Researcher: The target is a TPR repeat protein from Alphaproteobacteria, possibly just one domain of it.

Target sequence: MNDAPDVTAAPDLASMARQAAFLLVQGRADAAAALCGHIQAIDPNLETFGAFVDLLIWARPRERLYPLVRALVDAGFANPRSFDLLAATAIWAGDIPAARELTSPERFLSITRLHGPDDPDLAPLVAELASGLEHYDRPGDRSIRMGSRRNHLERSDSPVLRRLLDRLWRVACDYVDRLPADPANPFLRARPAGLVLKAWSVVSGAETRHLPHLHATSWVNGVYYAEVPPVVADVAGRPGWLRVGPAAGRGFPAAGCGAGGWEERWIRPEPGLVVLMPSHFTHETVPLGCDQRRICVAFELHPAPPGQAGHSH

Starting minibinder: MLSEEEKAALYRIASVLPKEFAEQMKEIIEKYADSDDEEDEKLLYRLIRKVLSDFEKDMNDSFKSVSKNS

Predicted structure:
């Protein structure tokens, strides 16, 4: 018989989700934020957080949710998931300017060229990124289905990878430095005191899918394109193109997703191109639809651990 | 008629409710979710809201009872 006390009993995620939702609708935002934080820390699949969101949407008219979710964010549950939800609730409330404060591509989407077409690093970089790959298909990771990836590029001793990551870091710091200070904007208010870069490569082929997703644990994220297949020249089909914009199935009115609202942007990949955005920006990549190869480096800027504020990758 | 996404959301809600309320949710979904009748869809929304409102009251009553006993 085991006489150890049962202090390790698993938290009841279902009870936490329903408590968080109903505490929030009753104005108990501090308690709801604490529970949402616990759910996020222990639910790797987002299913329980999804149930919390679904409870909110069905317990109250969706056009009334914005002040509740704003209170949740202000109480400390302030991350890419809550910023995305806040923007959605603004659209449902008909407060298009409030949604745009969080989603404006003019303010927040950055596209720069890191390498010109003749840069001598491109070919060695492609060769390096095509090595050390593992097949990757995890149901809980919408960003890569049926693809290949190499994790932890920031730990590599490869000179060409080190040069790439140093340049990505500088471009990302320039991006962050241009973001305004605005305590009224929850994303800008959440600016970390310091940042660290994490990076991985992704190789995509005919079967690979990059479903609509956000980056739940970082503040800012980006993609660098190392190898781009010829099929991306099809401007009508947009194979391999990056779409940044609201996820489908949100029940948004058309006016909420047009100019002035939560706008979409299409980015044609080019070798050497870097795209940066807040981590709450939902995005996806159009399937290639053919047996050609795309290689990119995905990267994230995370809050630095204590004692490392402002440190490089 | 509810979309597949809306039905999935309602089943997710049911998965986190106590048994009595979860069973009520599932009965409503089974009866009305696939109807093409606009009146059935409106009724479904009202019934789901009623279940969630009843659960909210039950939670509030339980919280007050526990607080007095502590």
């Amino acid at each position: 018989m085991n006489d150890a006390p049962d202090v390790t009993a698993a938290p009841d995620l279902a009870s936490m989700a329903r408590q968080a939702a109903f505490l929030l609708v009753q104005g108990r935002a501090d308690a709801a934020a604490a529970l949402c934080g616990h759910i996020q820390a222990i639910d790797p699949n987002l299913e329980t957080f999804g149930a919390f969101v679904d409870l909110l949407i069905w317990a109250r008219p969706r056009e009334r949710l914005y002040p509740l979710v704003r209170a949740l964010v202000d109480a400390g549950f302030a991350n890419p998931r809550s910023f995305d939800l806040l923007a959605a609730t603004a659209i449902w409330a008909g407060d298009i300017p409030a949604a745009r404060e969080l989603t404006s591509p003019e303010r927040f989407l950055s596209i720069t060229r890191l390498h010109g077409p003749d840069d001598p690093d491109l070919a060695p970089l492609v060769a390096e990124l095509a090595s050390g790959l593992e097949h990757y298909d995890r149901p809980g990771d919408r960003s890569i289905r049926m693809g290949s990836r190499r994790n932890h590029l920031e730990r590599s001793d490869s000179p060409v990878l080190r040069r790439l990551l140093d340049r990505l870091w500088r471009v990302a710091c320039d991006y962050v430095d241009r973001l305004p200070a605005d305590p009224a904007n929850p994303f800008l208010r959440a600016r970390p005191a310091g940042l660290v870069l994490k990076a991985w490569s992704v190789v995509s082929g005919a079967e690979t899918r990059h479903l609509p997703h956000l980056h739940a644990t970082s503040w800012v994220n980006g993609v660098y394109y190392a190898e781009v297949p010829p099929v991306v020249a099809d401007v009508a089909g947009r194979p391999g193109w990056l779409r940044v914009g609201p996820a489908a199935g949100r029940g948004f009115p058309a006016a909420g997703c047009g100019a002035g609202g939560w706008e979409e942007r299409w980015i044609r990949p080019e070798p050497g191109l870097v795209v940066l955005m807040p981590s709450h920006f939902t995005h996806e990549t159009v399937p290639l639809g053919c047996d050609q190869r795309r290689i990119c480096v995905a990267f994230e800027l995370h809050p630095a651990p204590p004692g490392q504020a402002g440190h490089s990758h | 008629m509810l979309s597949e996404e809306e039905k999935a959301a309602l089943y997710r809600i049911a998965s986190v409710l106590p048994k009595e309320f979860a069973e009520q949710m599932k009965e409503i979904i089974e009866k009305y979710a696939d109807s093409d009748d606009e009146e059935d869809e409106k009724l479904l929304y009202r019934l789901i809201r009623k279940v969630l409102s009843d659960f909210e009251k039950d939670m509030n009553d339980s919280f007050k009872s526990v607080s007095k006993n502590s």

All structures and outcomes here are computed predictions, with no experimental measurement behind them.

In the first round, what does A9Y in the binder do to binding?

Modeller: It is predicted to weaken binding greatly. Ala9, in the binder's first helix, rests against the target's Asp54. With tyrosine there, no reliable bound arrangement emerges, probably because the large ring needs more room than this spot offers. The starting design remains our reference, the best so far.

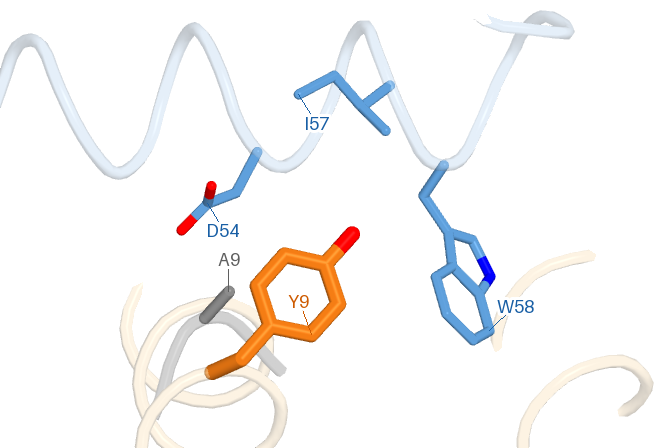
A9Y beside the target's Asp54, Ile57 and Trp58, with the old side chain gray, the new one orange and target residues blue. The close-ups each come from a single predicted structure, whose polar contacts are dashed; the text goes by what most predictions agree on, which may be fewer bonds.

Researcher: Would the V16Y variant bind better or worse than the reference?

Modeller: Far worse, by prediction. Val16, in the first helix, nestles against the target's Ala14, Ala51 and Leu55, and its backbone hydrogen-bonds to the target's Arg18. The tyrosine variant has no dependable placement, suggesting that this nonpolar patch is fitted to a compact side chain.

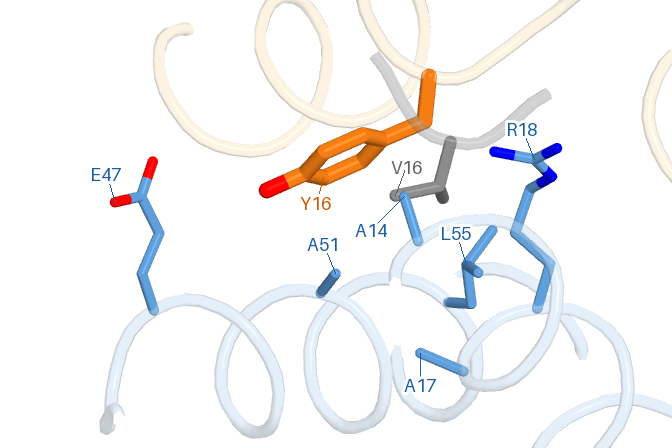
V16Y with the target's Ala14, Arg18, Ala51 and Leu55.

Researcher: Is R12K predicted to give the better binder?

Modeller: No, a much worse one. Arg12, also in the first helix, forms a salt bridge with the target's Asp54. Lysine keeps the positive charge, yet the complex becomes uncertain. Arginine's longer reach and ability to donate several hydrogen bonds may matter as well as its charge.

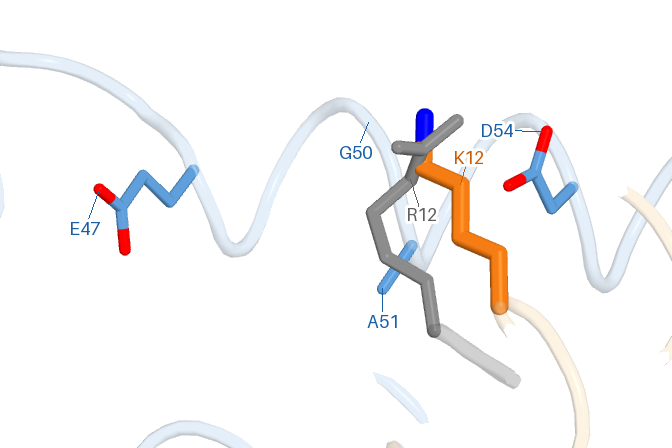
R12K near the target's Glu47, Ala51 and Asp54.

Researcher: How does M59G affect binding?

Modeller: Predicted binding falls sharply. Met59, in the binder's third helix, lies against the target's Gln19 and Phe22. Glycine leaves no convincing complex, plausibly because it removes the side chain covering that aromatic ring and tends to loosen helices.

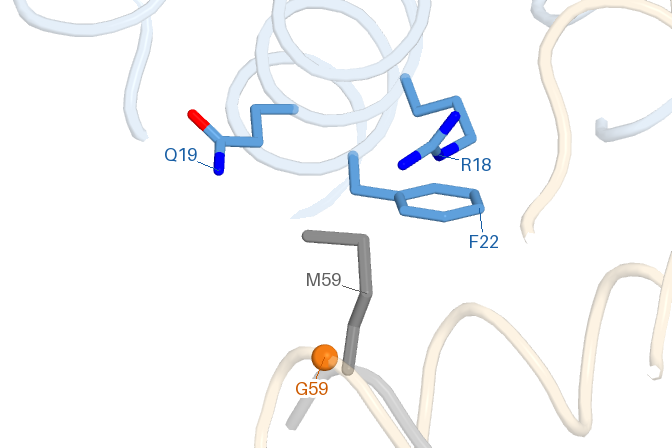
M59G with the target's Arg18, Gln19 and Phe22.

Researcher: Would P18M together with L52V bind better or worse?

Modeller: Much worse is the expectation. The binder's Pro18, in the loop after the first helix, touches the target's Arg18, while Leu52 in the third helix meets the target's Trp58 and Ala59. The variant finds no clear docking position. Methionine may loosen the loop, or the shorter valine may leave a gap, but their effects cannot be separated.

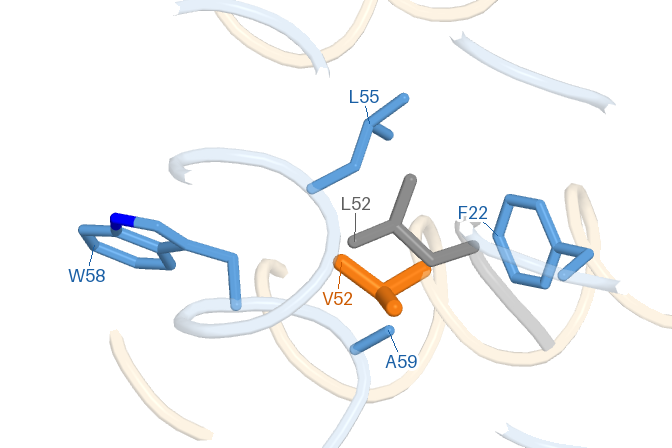
L52V, with the variant laid onto the reference's pose, near the target's Leu55, Trp58 and Ala59.

Researcher: Is the I13L variant predicted to be the better binder?

Modeller: No, far worse. Ile13, in the first helix, sits against the target's Asp54, Leu55 and Trp58. Leucine is equally large and hydrophobic, but gives no trustworthy complex. It branches farther from the backbone, so I infer that shape matters here.

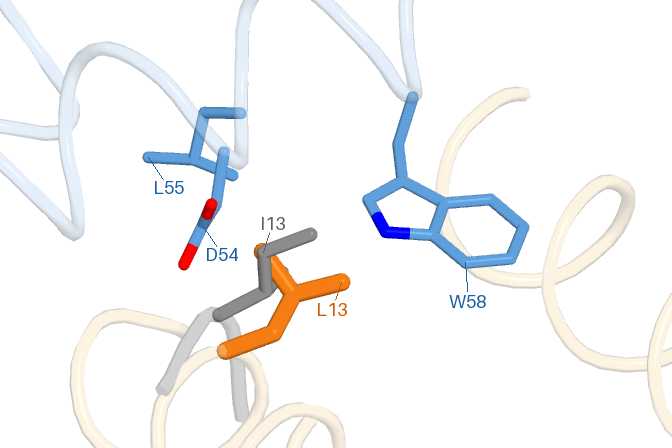
I13L against the target's Asp54, Leu55 and Trp58.

Researcher: What does R12V do to binding?

Modeller: It causes a large predicted loss, with no well-defined complex. Short, uncharged valine cannot replace the salt bridge from Arg12 to the target's Asp54. Together with the lysine result, this points to a preference for arginine itself.

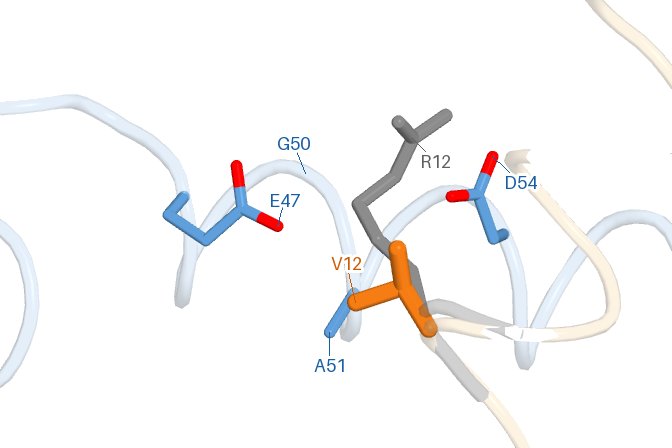
R12V, with the variant laid onto the reference's pose, near the target's Ala51 and Asp54.

Researcher: Would A9S with P18N bind better or worse than the reference?

Modeller: Worse, as modelled. Where Ala9 simply touches the target's Asp54, Ser9 hydrogen-bonds to both Asp54 and Trp58, and the binder's Leu2 also reaches that tryptophan. However, Asn18 makes no lasting contact to replace proline's with the target's Arg18. The binder's Val16 also loses the target's Ala51, and its Leu44 loses Trp58. The losses may outweigh the gains, though neither substitution can be singled out. The starting design is still the reference.

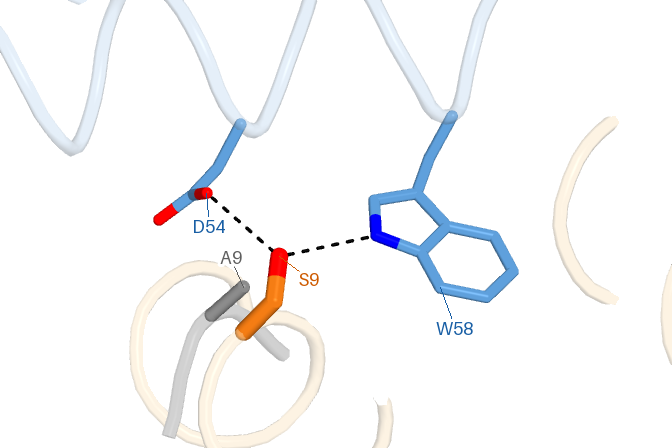
A9S beside the target's Asp54 and Trp58.

Researcher: Is N60E predicted to make the better binder?

Modeller: Yes, it is predicted better. Asn60, in the third helix, only grazes the target's Gln26, whereas Glu60 lies against the target's Phe22, perhaps helped by its longer side chain. Other binder contacts shift: Phe63 gains Phe22 as Glu56 loses it, and Glu6 gains the target's Trp58 as Leu44 and Ile48 lose it. The benefit may therefore involve a broader resettling. N60E is carried forward in the new reference.

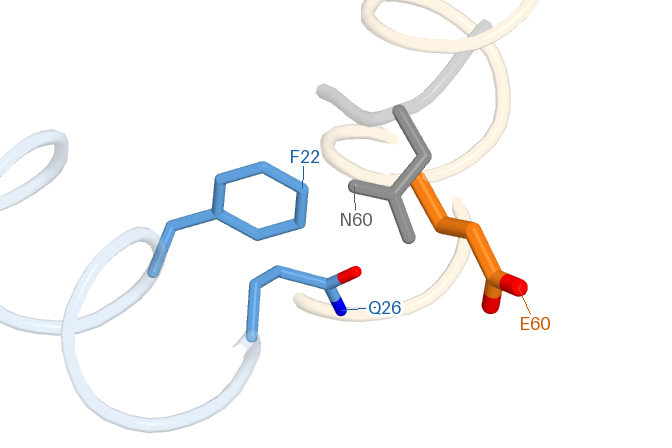
N60E with the target's Phe22 and Gln26.

Researcher: What happens to binding with E56L?

Modeller: It weakens severely in the prediction. Glu56, in the third helix, makes a salt bridge with the target's Arg60. Leucine cannot pair with that charge, a likely reason why the variant has no reliable placement.

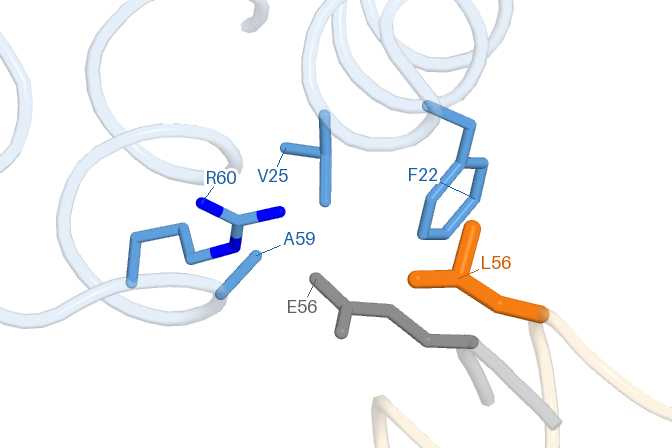
E56L near the target's Phe22, Val25, Ala59 and Arg60.

Researcher: Would E60V bind better or worse?

Modeller: Far worse, computationally. The contact between Glu60 and the target's Phe22 gives way to an uncertain complex. A hydrophobic residue might seem a natural partner for the ring, but valine is short and less suited to helices, so reach or helix stability may count for more.

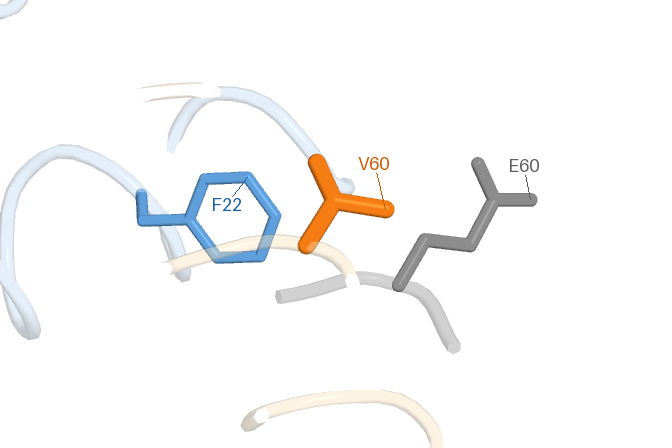
E60V beside the target's Phe22.

Researcher: On this reference, which carries Glu60, is I13L predicted to be better?

Modeller: No, much worse again. Ile13 still contacts the target's Asp54, Leu55 and Trp58, and leucine again yields no convincing arrangement. The apparent need for isoleucine's shape holds in both backgrounds.

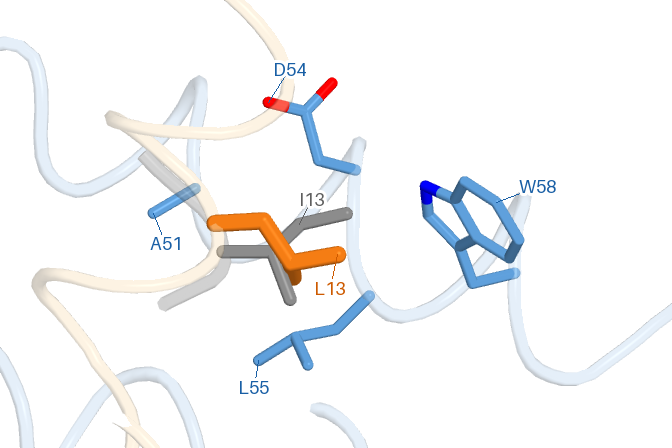
I13L among the target's Ala51, Asp54, Leu55 and Trp58.

Researcher: What does V16A do to binding?

Modeller: It is expected to weaken binding greatly, leaving the binder's placement unresolved. Alanine could keep the backbone hydrogen bond to the target's Arg18, but offers less to the target's Ala14, Ala51 and Leu55. Since tyrosine also fares badly, this patch seems to need an intermediate size.

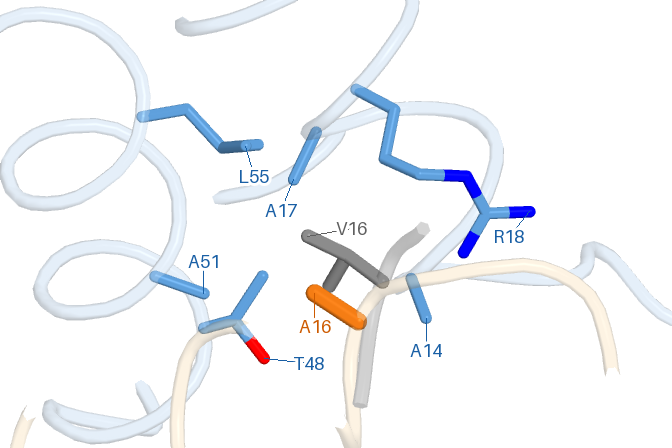
V16A with the target's Ala14, Arg18, Ala51 and Leu55.

Researcher: Would I13K bind better or worse than the reference?

Modeller: It is predicted far worse, with no credible complex. Lysine might conceivably pair with the target's Asp54, but it gives up isoleucine's branched shape and brings a charge beside the target's Leu55 and Trp58, which probably suits them poorly.

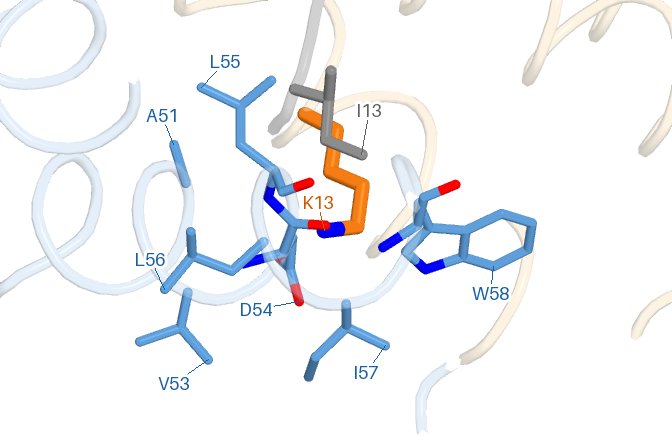
I13K, with the variant laid onto the reference's pose, near the target's Asp54, Leu55 and Trp58.

Researcher: Is the variant combining A9S and F55W predicted to be the better binder?

Modeller: Yes, the prediction favors it. Serine again replaces alanine's simple contact with hydrogen bonds to the target's Asp54 and Trp58, apparently small enough to fit where tyrosine does not. In the third helix, the binder's Phe55 lies against the target's Arg18; the broader Trp55 keeps that contact and also reaches the target's Leu55. The binder's Ile48 regains Trp58 too. Either substitution or both could be responsible, and both enter the new reference.

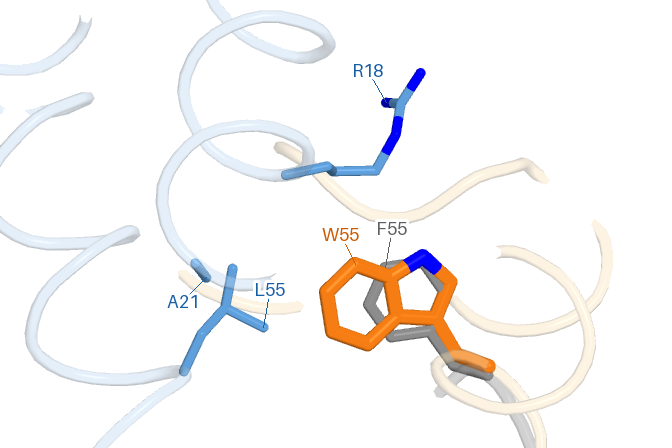
F55W with the target's Arg18, Ala21 and Leu55.

Researcher: What does M25I do to binding?

Modeller: It strengthens predicted binding. Position 25 is in the binder's second helix, and neither methionine nor isoleucine there keeps contact with the target. Elsewhere, the binder's Leu17 gains the target's Leu55, its Arg49 hydrogen-bonds to the backbone of the target's Trp58, and its Trp55 trades Leu55 for the target's Phe22. Isoleucine may adjust how the binder's helices sit together, though the contacts do not establish that. M25I joins the reference.

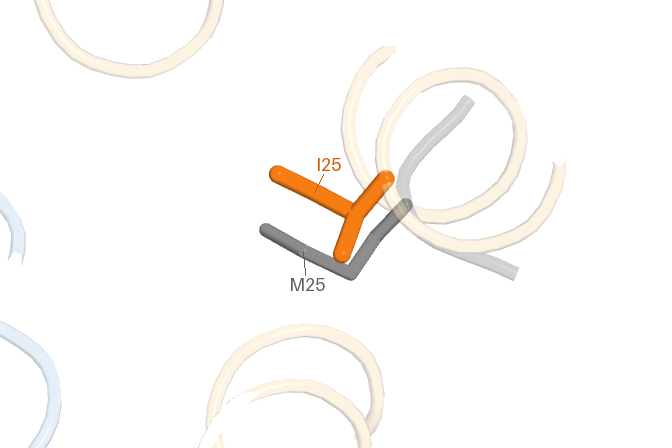
M25I, with no target residue close enough to be drawn.

Researcher: Would P18N alone bind better or worse than this reference?

Modeller: Neither; it is predicted about the same. Asparagine touches the target's Arg18 just as proline does, so this loop position seems not to require proline. The background differs from that of the earlier A9S and P18N pair, so that loss remains unassigned. The reference keeps Pro18.

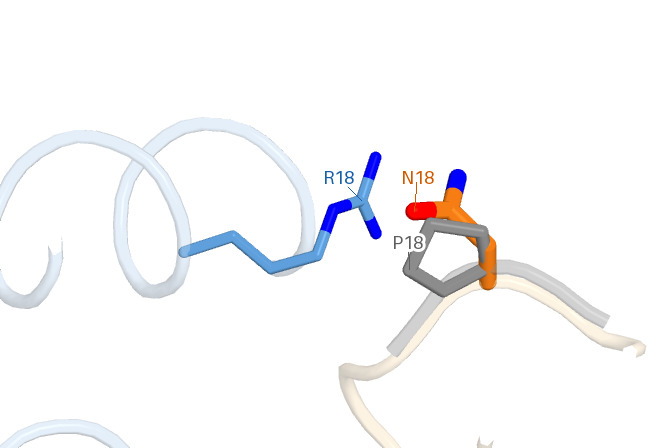
P18N beside the target's Arg18.

Researcher: Which design is best overall?

Modeller: The one carrying A9S, M25I, F55W and N60E. It is predicted to bind far better than the start, with a confidently modelled interface.

Final sequence: MLSEEEKASLYRIASVLPKEFAEQIKEIIEKYADSDDEEDEKLLYRLIRKVLSDWEKDMEDSFKSVSKNS

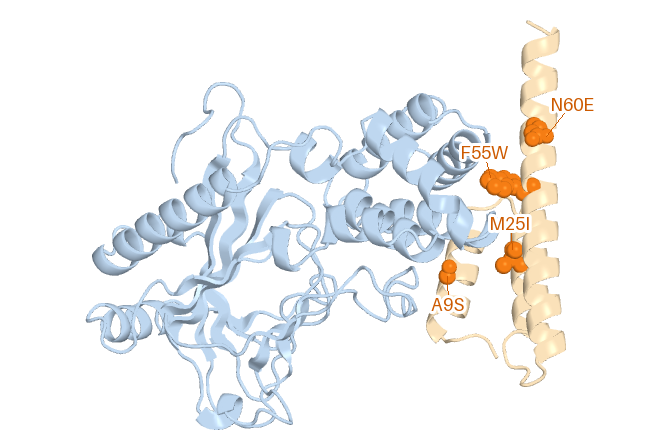
The whole final complex, with the target pale blue, the binder pale orange and side chains that differ from the start as orange spheres.

Researcher: What does this target want from a binder?

Modeller: The predictions favor closely fitted nonpolar contacts supported by specific polar pairs. The target's Trp58 is surrounded by the binder's Leu10, Ile13, Tyr45, Ile48 and Leu52, with hydrogen bonds from Ser9 and, to its backbone, Arg49. Binder position 13 appears to need isoleucine, and position 16 a valine-sized group against the target's Ala14, Ala51 and Leu55. The favored salt bridges run from the binder's Arg12 to Asp54 and from its Glu56 to Arg60.

The target's Phe22 is best covered by long or broad side chains, here Trp55, Met59 and Glu60. Isoleucine is favored at binder position 25, away from the interface. Ser9 and Trp55 are supported only as a pair.

The predictions argue against bulk at binder positions 9 and 16, shortening side chains at 16, 59 or 60, and removing either salt bridge. Even swaps as conservative as R12K and I13L are predicted to cost a great deal.